# Reading a minibinder interface through its mutants

The target is a peptidase S9 prolyl oligopeptidase catalytic domain-containing protein from an Acidobacteriota bacterium.

Target sequence: MVVSPIAPANHFFFERGADAIFPEFLDQILRDYNIQDGKLHIAGASNGGLSAFHIAAMYPQYFRSVTGFPGYLHDESESKINALKPLCIYIHVGERDVEWLTPIERQSELLKQKGLHVHFIIEPDQGHGIQTLAGEGAHRLFDQIEQAARGCS

Starting minibinder: MSLRLIDVDRPVAGTDYRLVRIGVIDDDVNLYVVVRPLPDGSDREPVFILIAGDDEERRRFESRFS

Folding the sequences together gives this model.
Amino acid sequence: MVVSPIAPANHFFFERGADAIFPEFLDQILRDYNIQDGKLHIAGASNGGLSAFHIAAMYPQYFRSVTGFPGYLHDESESKINALKPLCIYIHVGERDVEWLTPIERQSELLKQKGLHVHFIIEPDQGHGIQTLAGEGAHRLFDQIEQAARGCS
Amino acid sequence: MSLRLIDVDRPVAGTDYRLVRIGVIDDDVNLYVVVRPLPDGSDREPVFILIAGDDEERRRFESRFS
Repeated sequence: MVVSPIAPANHFFFERGADAIFPEFLDQILRDYNIQDGKLHIAGASNGGLSAFHIAAMYPQYFRSVTGFPGYLHDESESKINALKPLCIYIHVGERDVEWLTPIERQSELLKQKGLHVHFIIEPDQGHGIQTLAGEGAHRLFDQIEQAARGCS
Repeated sequence: MSLRLIDVDRPVAGTDYRLVRIGVIDDDVNLYVVVRPLPDGSDREPVFILIAGDDEERRRFESRFS
């Protein structure tokens, strides 16, 4: 039996060229909002998480932090890893989400070994949809961003 | 491919953050711009951009905005 998963094409920025619009979009945000130090924070879940890391690695100058819940760096080339070195990196993955946990755990170790500022969090009893970051727990994502704005520790 | 930006003003439930802009790429809502206004109104904290990669992610994000 051939299983046809939802293709990486759900990473629309890789296949649709949408990543090219980001400098114009981000520049507009920086013009429209008085943002201290001119740094943004990008985040996403699942396909959006992979997209967030892709954009952060492609245009790192715009960002202070990147968060995946879940999400991680699809392109592990040296240049993309180096692009993320200045950023605060947060990676959440559900304990029961084995298909994502396995590659994320490996990558978190690799990135820490290379000196990146990675905060790797396994969410207890969570699957692919991390409910502990929604509802009453939604503040956890924003608390991370505020901590990243003060420093990657 | 086209990007359309829509100004909005919605609270993020349970936080001091507000959704202020939505980005639509080729008719799909994909980008969410969220800010925390400073108490004196003089500056804004940045603010992260949420990316929704499919309809399920979009629905989950939309439930956070009243």

Nothing here is measured: all structures and effects on binding are computed predictions.

## 1. Arg36→Gly, Leu50→Lys

Binder Arg36 forms a salt bridge with target Glu146, and Leu50 rests on target Ala43 and Phe69. Is this mutant a stronger binder, a weaker one, or unchanged?

Weaker, by prediction. Gly36 loses the bridge and Lys50 keeps only Phe69. Either the lost charge pair or the new charge on a nonpolar patch could be responsible.

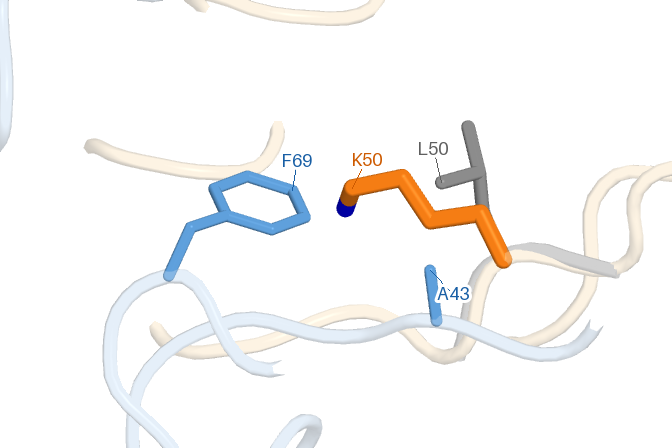
Leu50→Lys beside target Ala43 and Phe69, with the old side chain gray, the new one orange and target residues blue. The close-ups each come from a single predicted structure, whose polar contacts are dashed; some don't hold up in repeat predictions, and the text doesn't count them.

## 2. Ile49→Val, Glu57→Leu

Binder Ile49 touches target Phe25 and pairs backbones with His41 and Ala43, while Glu57 hydrogen-bonds to the backbone of target Asn47 and Gly48. These substitutions would impair recognition: true?

True, the prediction says. Val49 preserves its contacts, but Leu57 merely touches target Ala45, so the lost hydrogen bonds are the likelier cause.

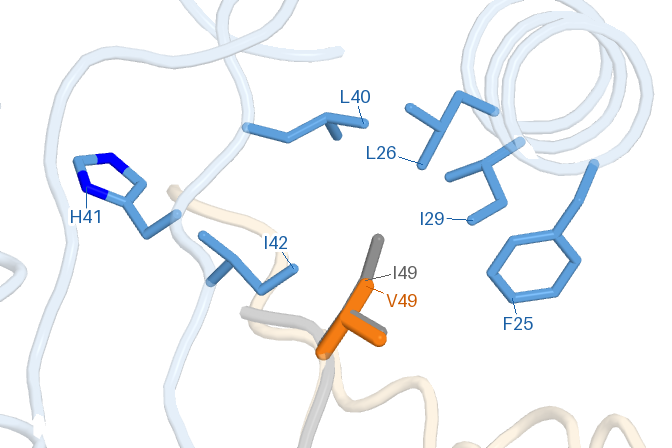
Ile49→Val near target Phe25, Ile29 and His41.

## 3. Ala52→Leu

Binder Ala52 hardly reaches target Phe12. Is leucine predicted to strengthen or weaken binding?

Neither. Leu52 only grazes target Ala45, Gly48 and Phe69, so the added bulk apparently finds little to grip.

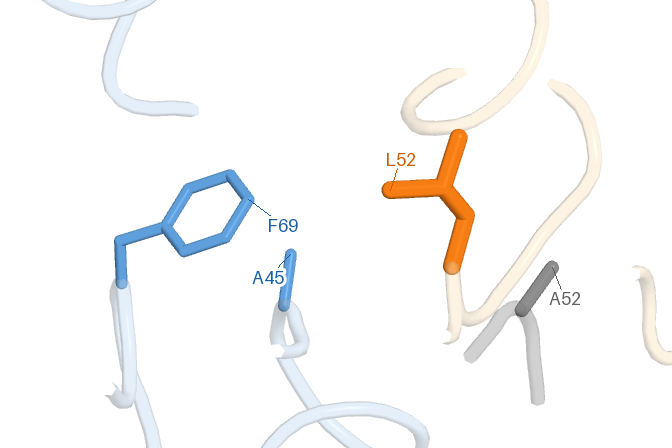
Ala52→Leu near target Ala45 and Phe69.

## 4. Leu3→Pro, Val12→Tyr, Leu50→Met

Binder Leu3 lies against target Ile21 and Phe25, Val12 against Phe142, and Leu50 against Ala43 and Phe69. Stronger, weaker or unchanged?

Predicted binding is about unchanged. Pro3 keeps its partners, Tyr12 adds target Ala138, and Met50 loses Ala43. The nonpolar coverage seems roughly equivalent.

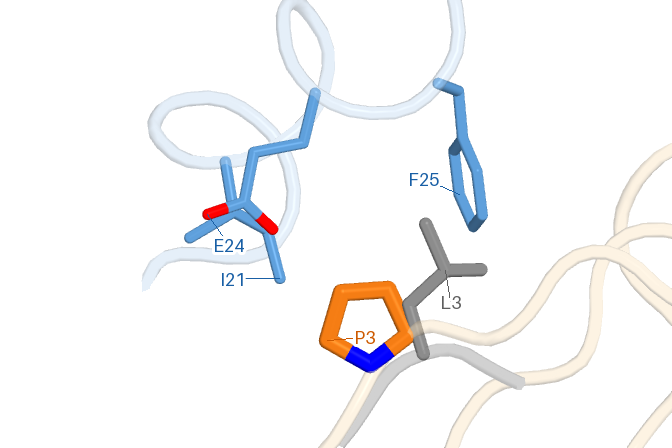
Leu3→Pro near target Ile21 and Phe25.

## 5. Arg64→Met

Binder Arg64 hydrogen-bonds to the backbone of target Leu133 and touches Ala134. Would it be true to say methionine impairs recognition?

No, predicted recognition improves, and this mutant becomes the parent sequence. Met64 settles against target Phe142. A flexible, uncharged chain probably suits this hydrophobic neighborhood better than arginine.

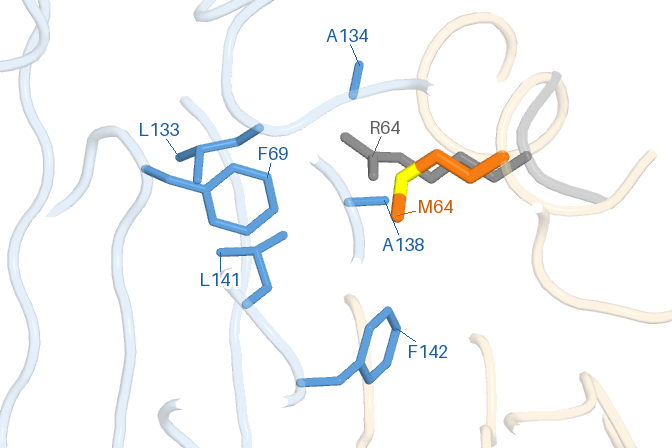
Arg64→Met among target Phe69, Leu133, Ala134 and Phe142.

## 6. Tyr17→His, Asn30→Leu

Binder Tyr17 touches target Phe142 and hydrogen-bonds to Glu146, while Asn30 has no stable partner. Does predicted binding strengthen or weaken?

It stays about level. His17 also offers a ring and a hydrogen bond to Glu146, plausibly doing the same job, and Leu30 stays unengaged.

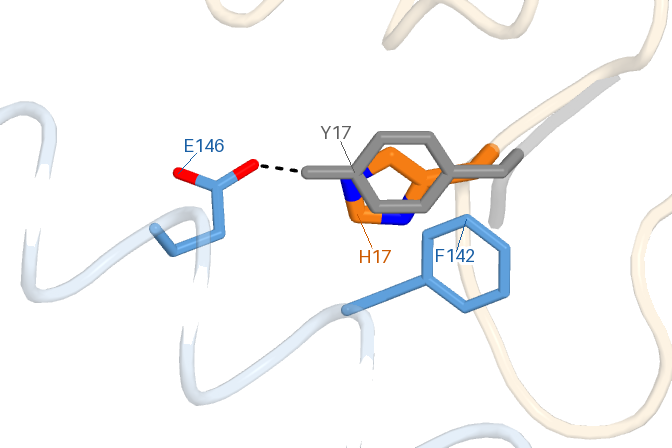
Tyr17→His beside target Phe142 and Glu146.

## 7. Asp28→Glu, Ile51→Gln, Met64→Tyr

Binder Asp28 makes no lasting contact, and Met64 touches target Phe142. Ile51 nestles among target Ile42, Gly48, Ser51 and Ala52, pairing backbones with Ala43. Stronger, weaker or no change?

The prediction is weaker, despite new polar bonds from Glu28 to target Arg16, Gln51 to Ser51, and Tyr64 to the Leu133 backbone. These may not repay the lost Ala43 pairing and the lost packing on Ile42, Ala52 and Phe142.

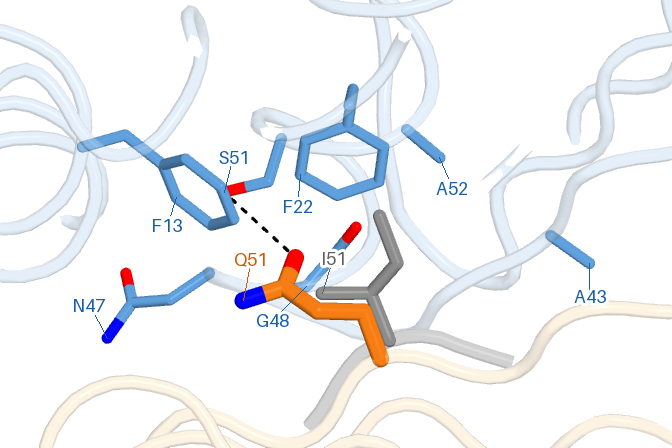
Ile51→Gln among target Phe13, Ala43, Gly48 and Ser51.

## 8. Leu3→Arg, Arg21→Lys

Binder Leu3 covers target Ile21 and Phe25, and Arg21 forms a salt bridge with target Asp32. True or false: recognition would suffer?

True, and severely, in the prediction. The binder shifts, and neither new residue holds a contact. Putting a charge on a hydrophobic patch is the likelier culprit, though this pair cannot establish that.

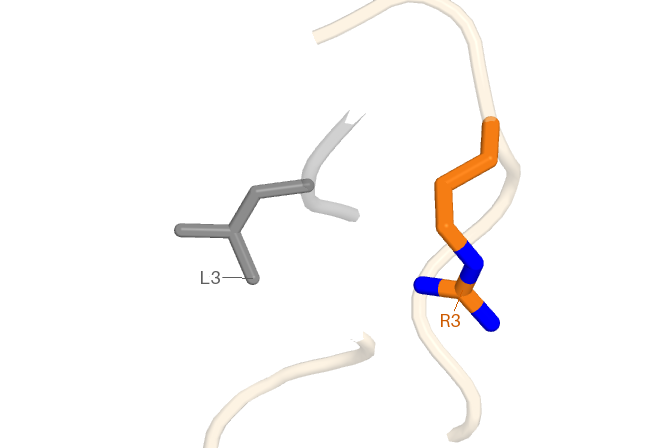
Leu3→Arg, with the old binder laid onto the new pose and no target residue close enough to draw.

## 9. Glu57→Leu, Phe61→Gln

Binder Glu57 hydrogen-bonds to the backbone of target Asn47 and Gly48, and Phe61 leans on target Phe69. Will this pair strengthen or weaken binding?

It is predicted to weaken it. Leu57 touches target Ser46 instead, and Gln61 only brushes Ala45 and Phe69. The helix seems to lose both a polar anchor and an aromatic one.

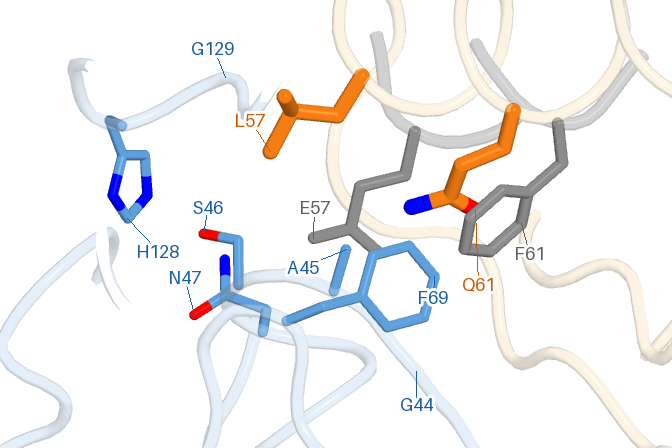
Glu57→Leu and Phe61→Gln near target Ala45, Ser46, Asn47 and Phe69.

## 10. Gly53→Pro, Met64→Leu

Binder Gly53 has no regular partner, while Met64 rests on target Phe142. Where does this mutant belong: stronger, weaker or unchanged?

Weaker, as modelled. Pro53 gains target Asn47 and Gly48, but Leu64 leaves Phe142 and scarcely reaches Ala138. Leucine's shorter reach or proline's rigidity could be at fault.

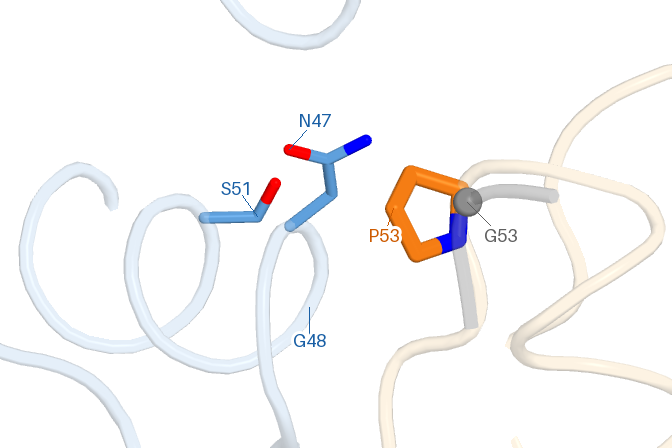
Gly53→Pro beside target Asn47, Gly48 and Ser51.

## 11. Pro46→Val, Gly53→Ala

Binder Pro46 sits against target Ile145 and Glu146, and Gly53 holds no contact. These substitutions would impair recognition: true?

Not true; predicted recognition improves, and both enter the parent sequence. Ala53 meets target Asn47. Val46 touches the target only lightly, but neighboring binder Glu45 gains a backbone hydrogen bond with target Gln36. Removing proline may let the strand pair further, though neither substitution is tested alone.

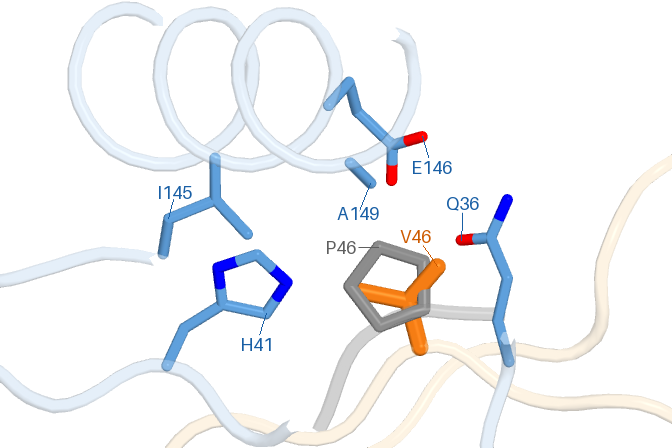
Pro46→Val near target Gln36, His41, Ile145 and Ala149.

## 12. Leu31→Ile, Val47→Leu

Binder Leu31 touches target Phe22 and Phe25. Val47 touches target Ile35 and Leu40 and pairs backbones with His41. Is predicted binding strengthened or weakened?

Neither. Those contacts persist, and Leu47 adds target Ile29 and Tyr33. Binder Ile49 meanwhile loses target Phe25 and Ile29, perhaps cancelling the gain.

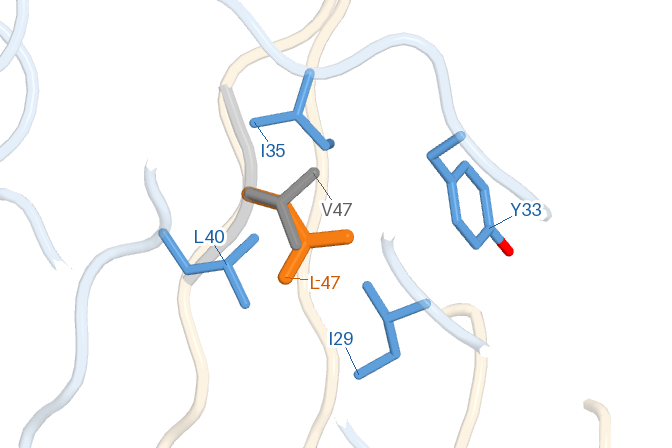
Val47→Leu among target Ile29, Tyr33, Ile35 and Leu40.

## 13. Leu31→Tyr

Binder Leu31 again starts against target Phe22 and Phe25. Does tyrosine make a stronger binder, a weaker one, or no difference?

A weaker one, by prediction. Tyr31 touches the same rings, so its contacts do not explain the drop. Since isoleucine is tolerated, the site may prefer a smaller, wholly nonpolar group.

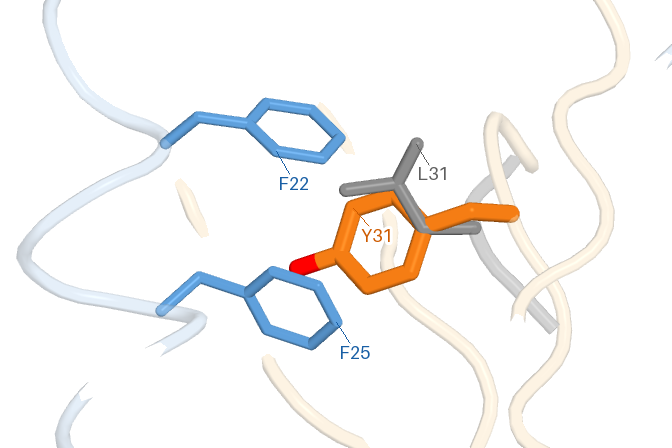
Leu31→Tyr beside target Phe22 and Phe25.

## 14. Arg60→Gln

Binder Arg60 lies on target Phe69 and hydrogen-bonds to the Ile130 backbone. Glutamine would impair recognition: true?

Not true; predicted recognition holds steady. Gln60 only skims target Ala45 and Phe69, suggesting that the arginine's contacts contribute little overall.

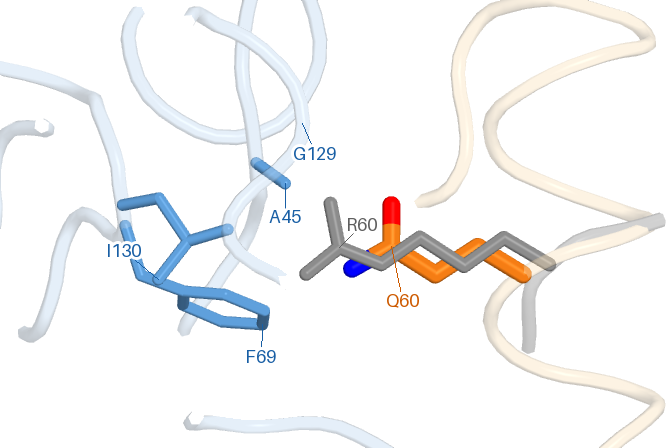
Arg60→Gln near target Ala45, Phe69 and Ile130.

## 15. Tyr17→Trp, Val34→Phe, Leu50→Val

Binder Tyr17 touches target Phe142 and hydrogen-bonds to Glu146, Val34 grazes Phe142, and Leu50 rests on Ala43 and Phe69. Do these substitutions strengthen or weaken binding?

They are predicted to strengthen it, and all three join the parent sequence. Trp17 keeps the hydrogen bond and adds target Ile145, Phe34 packs against Phe142, and Val50 retains only light contact. Better aromatic coverage of this target helix is a plausible reason, although Met64 leaves Phe142 and the credit cannot be divided.

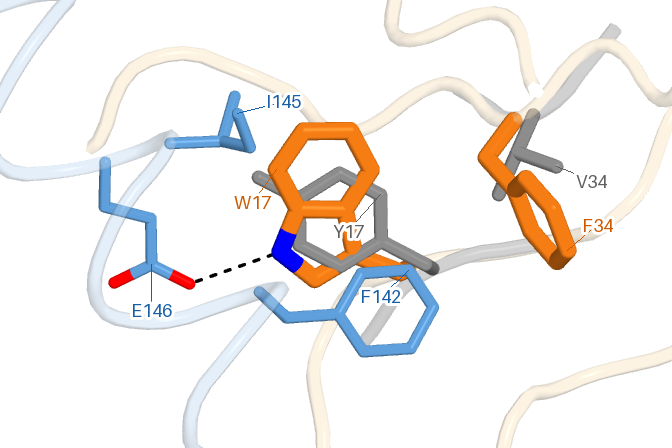
Tyr17→Trp and Val34→Phe beside target Phe142, Ile145 and Glu146.

## 16. Val12→Ala, Ile51→Tyr

Binder Val12 touches target Phe142, and Ile51 fits among target Phe22, Ile42, Gly48, Ser51 and Ala52. Stronger, weaker or unchanged?

Predicted binding is weaker. Ala12 still meets Phe142, while Tyr51 gains target Phe13 but loses Ile42, Gly48 and Ala52. Like glutamine, tyrosine may fit this pocket less well than isoleucine.

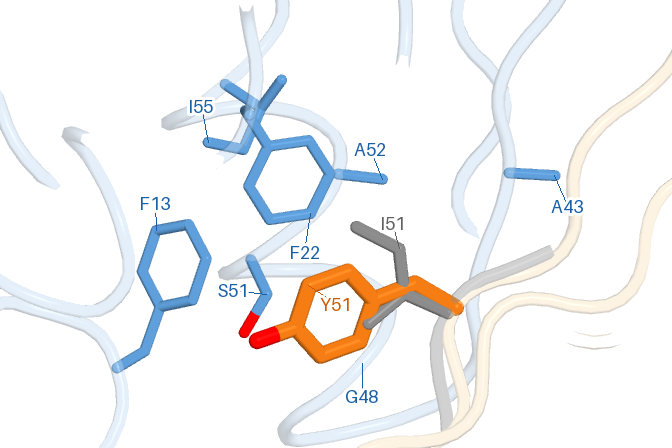
Ile51→Tyr among target Phe13, Phe22, Ser51 and Ala52.

## 17. Arg21→Lys

Binder Arg21 forms a salt bridge with target Asp32. Is it true that lysine alone would impair recognition?

No, predicted recognition stays steady. Lys21 keeps the bridge and lies along target Ile29 and Tyr33. Although the parent sequence has since changed, this points to Leu3→Arg as the main problem in mutant 8.

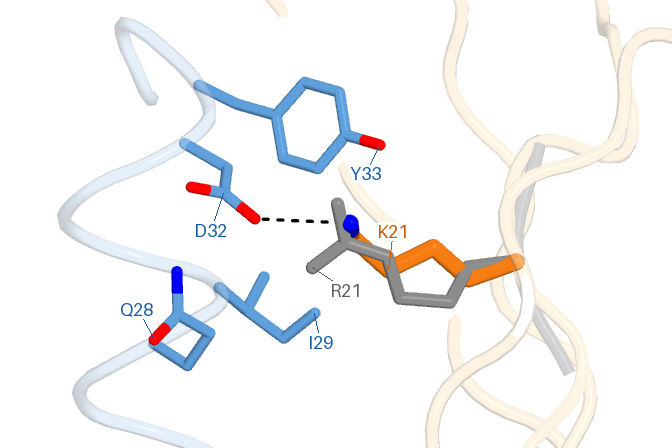
Arg21→Lys near target Ile29, Asp32 and Tyr33.

## 18. Val33→Leu, Val50→Leu, Ala53→Glu

Binder Val33 touches target Phe25 and Ile29, Val50 brushes Ala43, Gly44 and Phe69, and Ala53 meets Asn47. Is this mutant predicted to strengthen or weaken binding?

Neither. Leu33 trades Phe25 for target Tyr33, Leu50 restores fuller packing, and Glu53 hydrogen-bonds to target Ser51. Losses elsewhere, including binder Ile51's contact with target Phe22, may offset these gains.

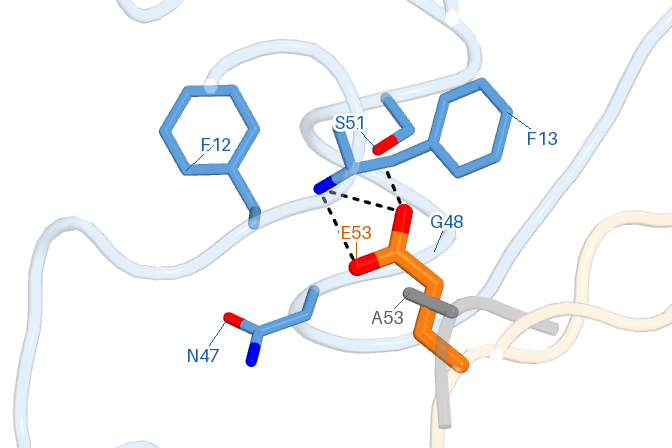
Ala53→Glu near target Phe12, Phe13, Asn47 and Ser51.

## What the predictions favor

The best design is mutant 15, predicted to bind far better than the starting sequence, with a confidently modelled interface. It carries Tyr17→Trp, Val34→Phe, Pro46→Val, Leu50→Val, Gly53→Ala and Arg64→Met.

Final sequence: MSLRLIDVDRPVAGTDWRLVRIGVIDDDVNLYVFVRPLPDGSDREVVFIVIAADDEERRRFESMFS

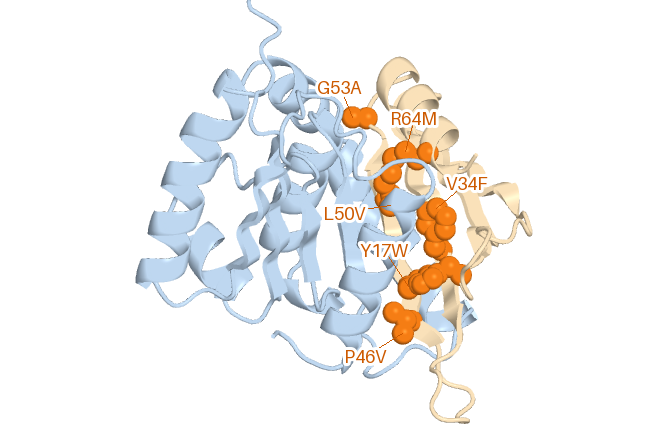
The final complex, with the target pale blue, the binder pale orange and the substituted side chains as orange spheres.

The predictions favor a binder strand, residues 45 to 51, that pairs with the target backbone at Gln36, His41 and Ala43. Aliphatic side chains at binder positions 47, 49 and 51 anchor it, with isoleucine preferred at 51. Compact nonpolar residues at 3, 31 and 33 cover target Ile21, Phe22, Phe25 and Ile29.

Around target Phe142 and Ile145, the best design places aromatics at binder 17, 34 and 48. Target Phe69 is met by binder Phe61 and Met64. The favored polar partners are binder Glu57 for the Asn47 and Gly48 backbone, a positive charge at 21 for target Asp32, and Arg36 with a hydrogen-bonding ring at 17 for target Glu146.

The predictions argue against tyrosine at binder 31. With less certainty, because these substitutions come in combinations, they also disfavor positive charge at 3 or 50, glutamine or tyrosine at 51, and leucine at 57.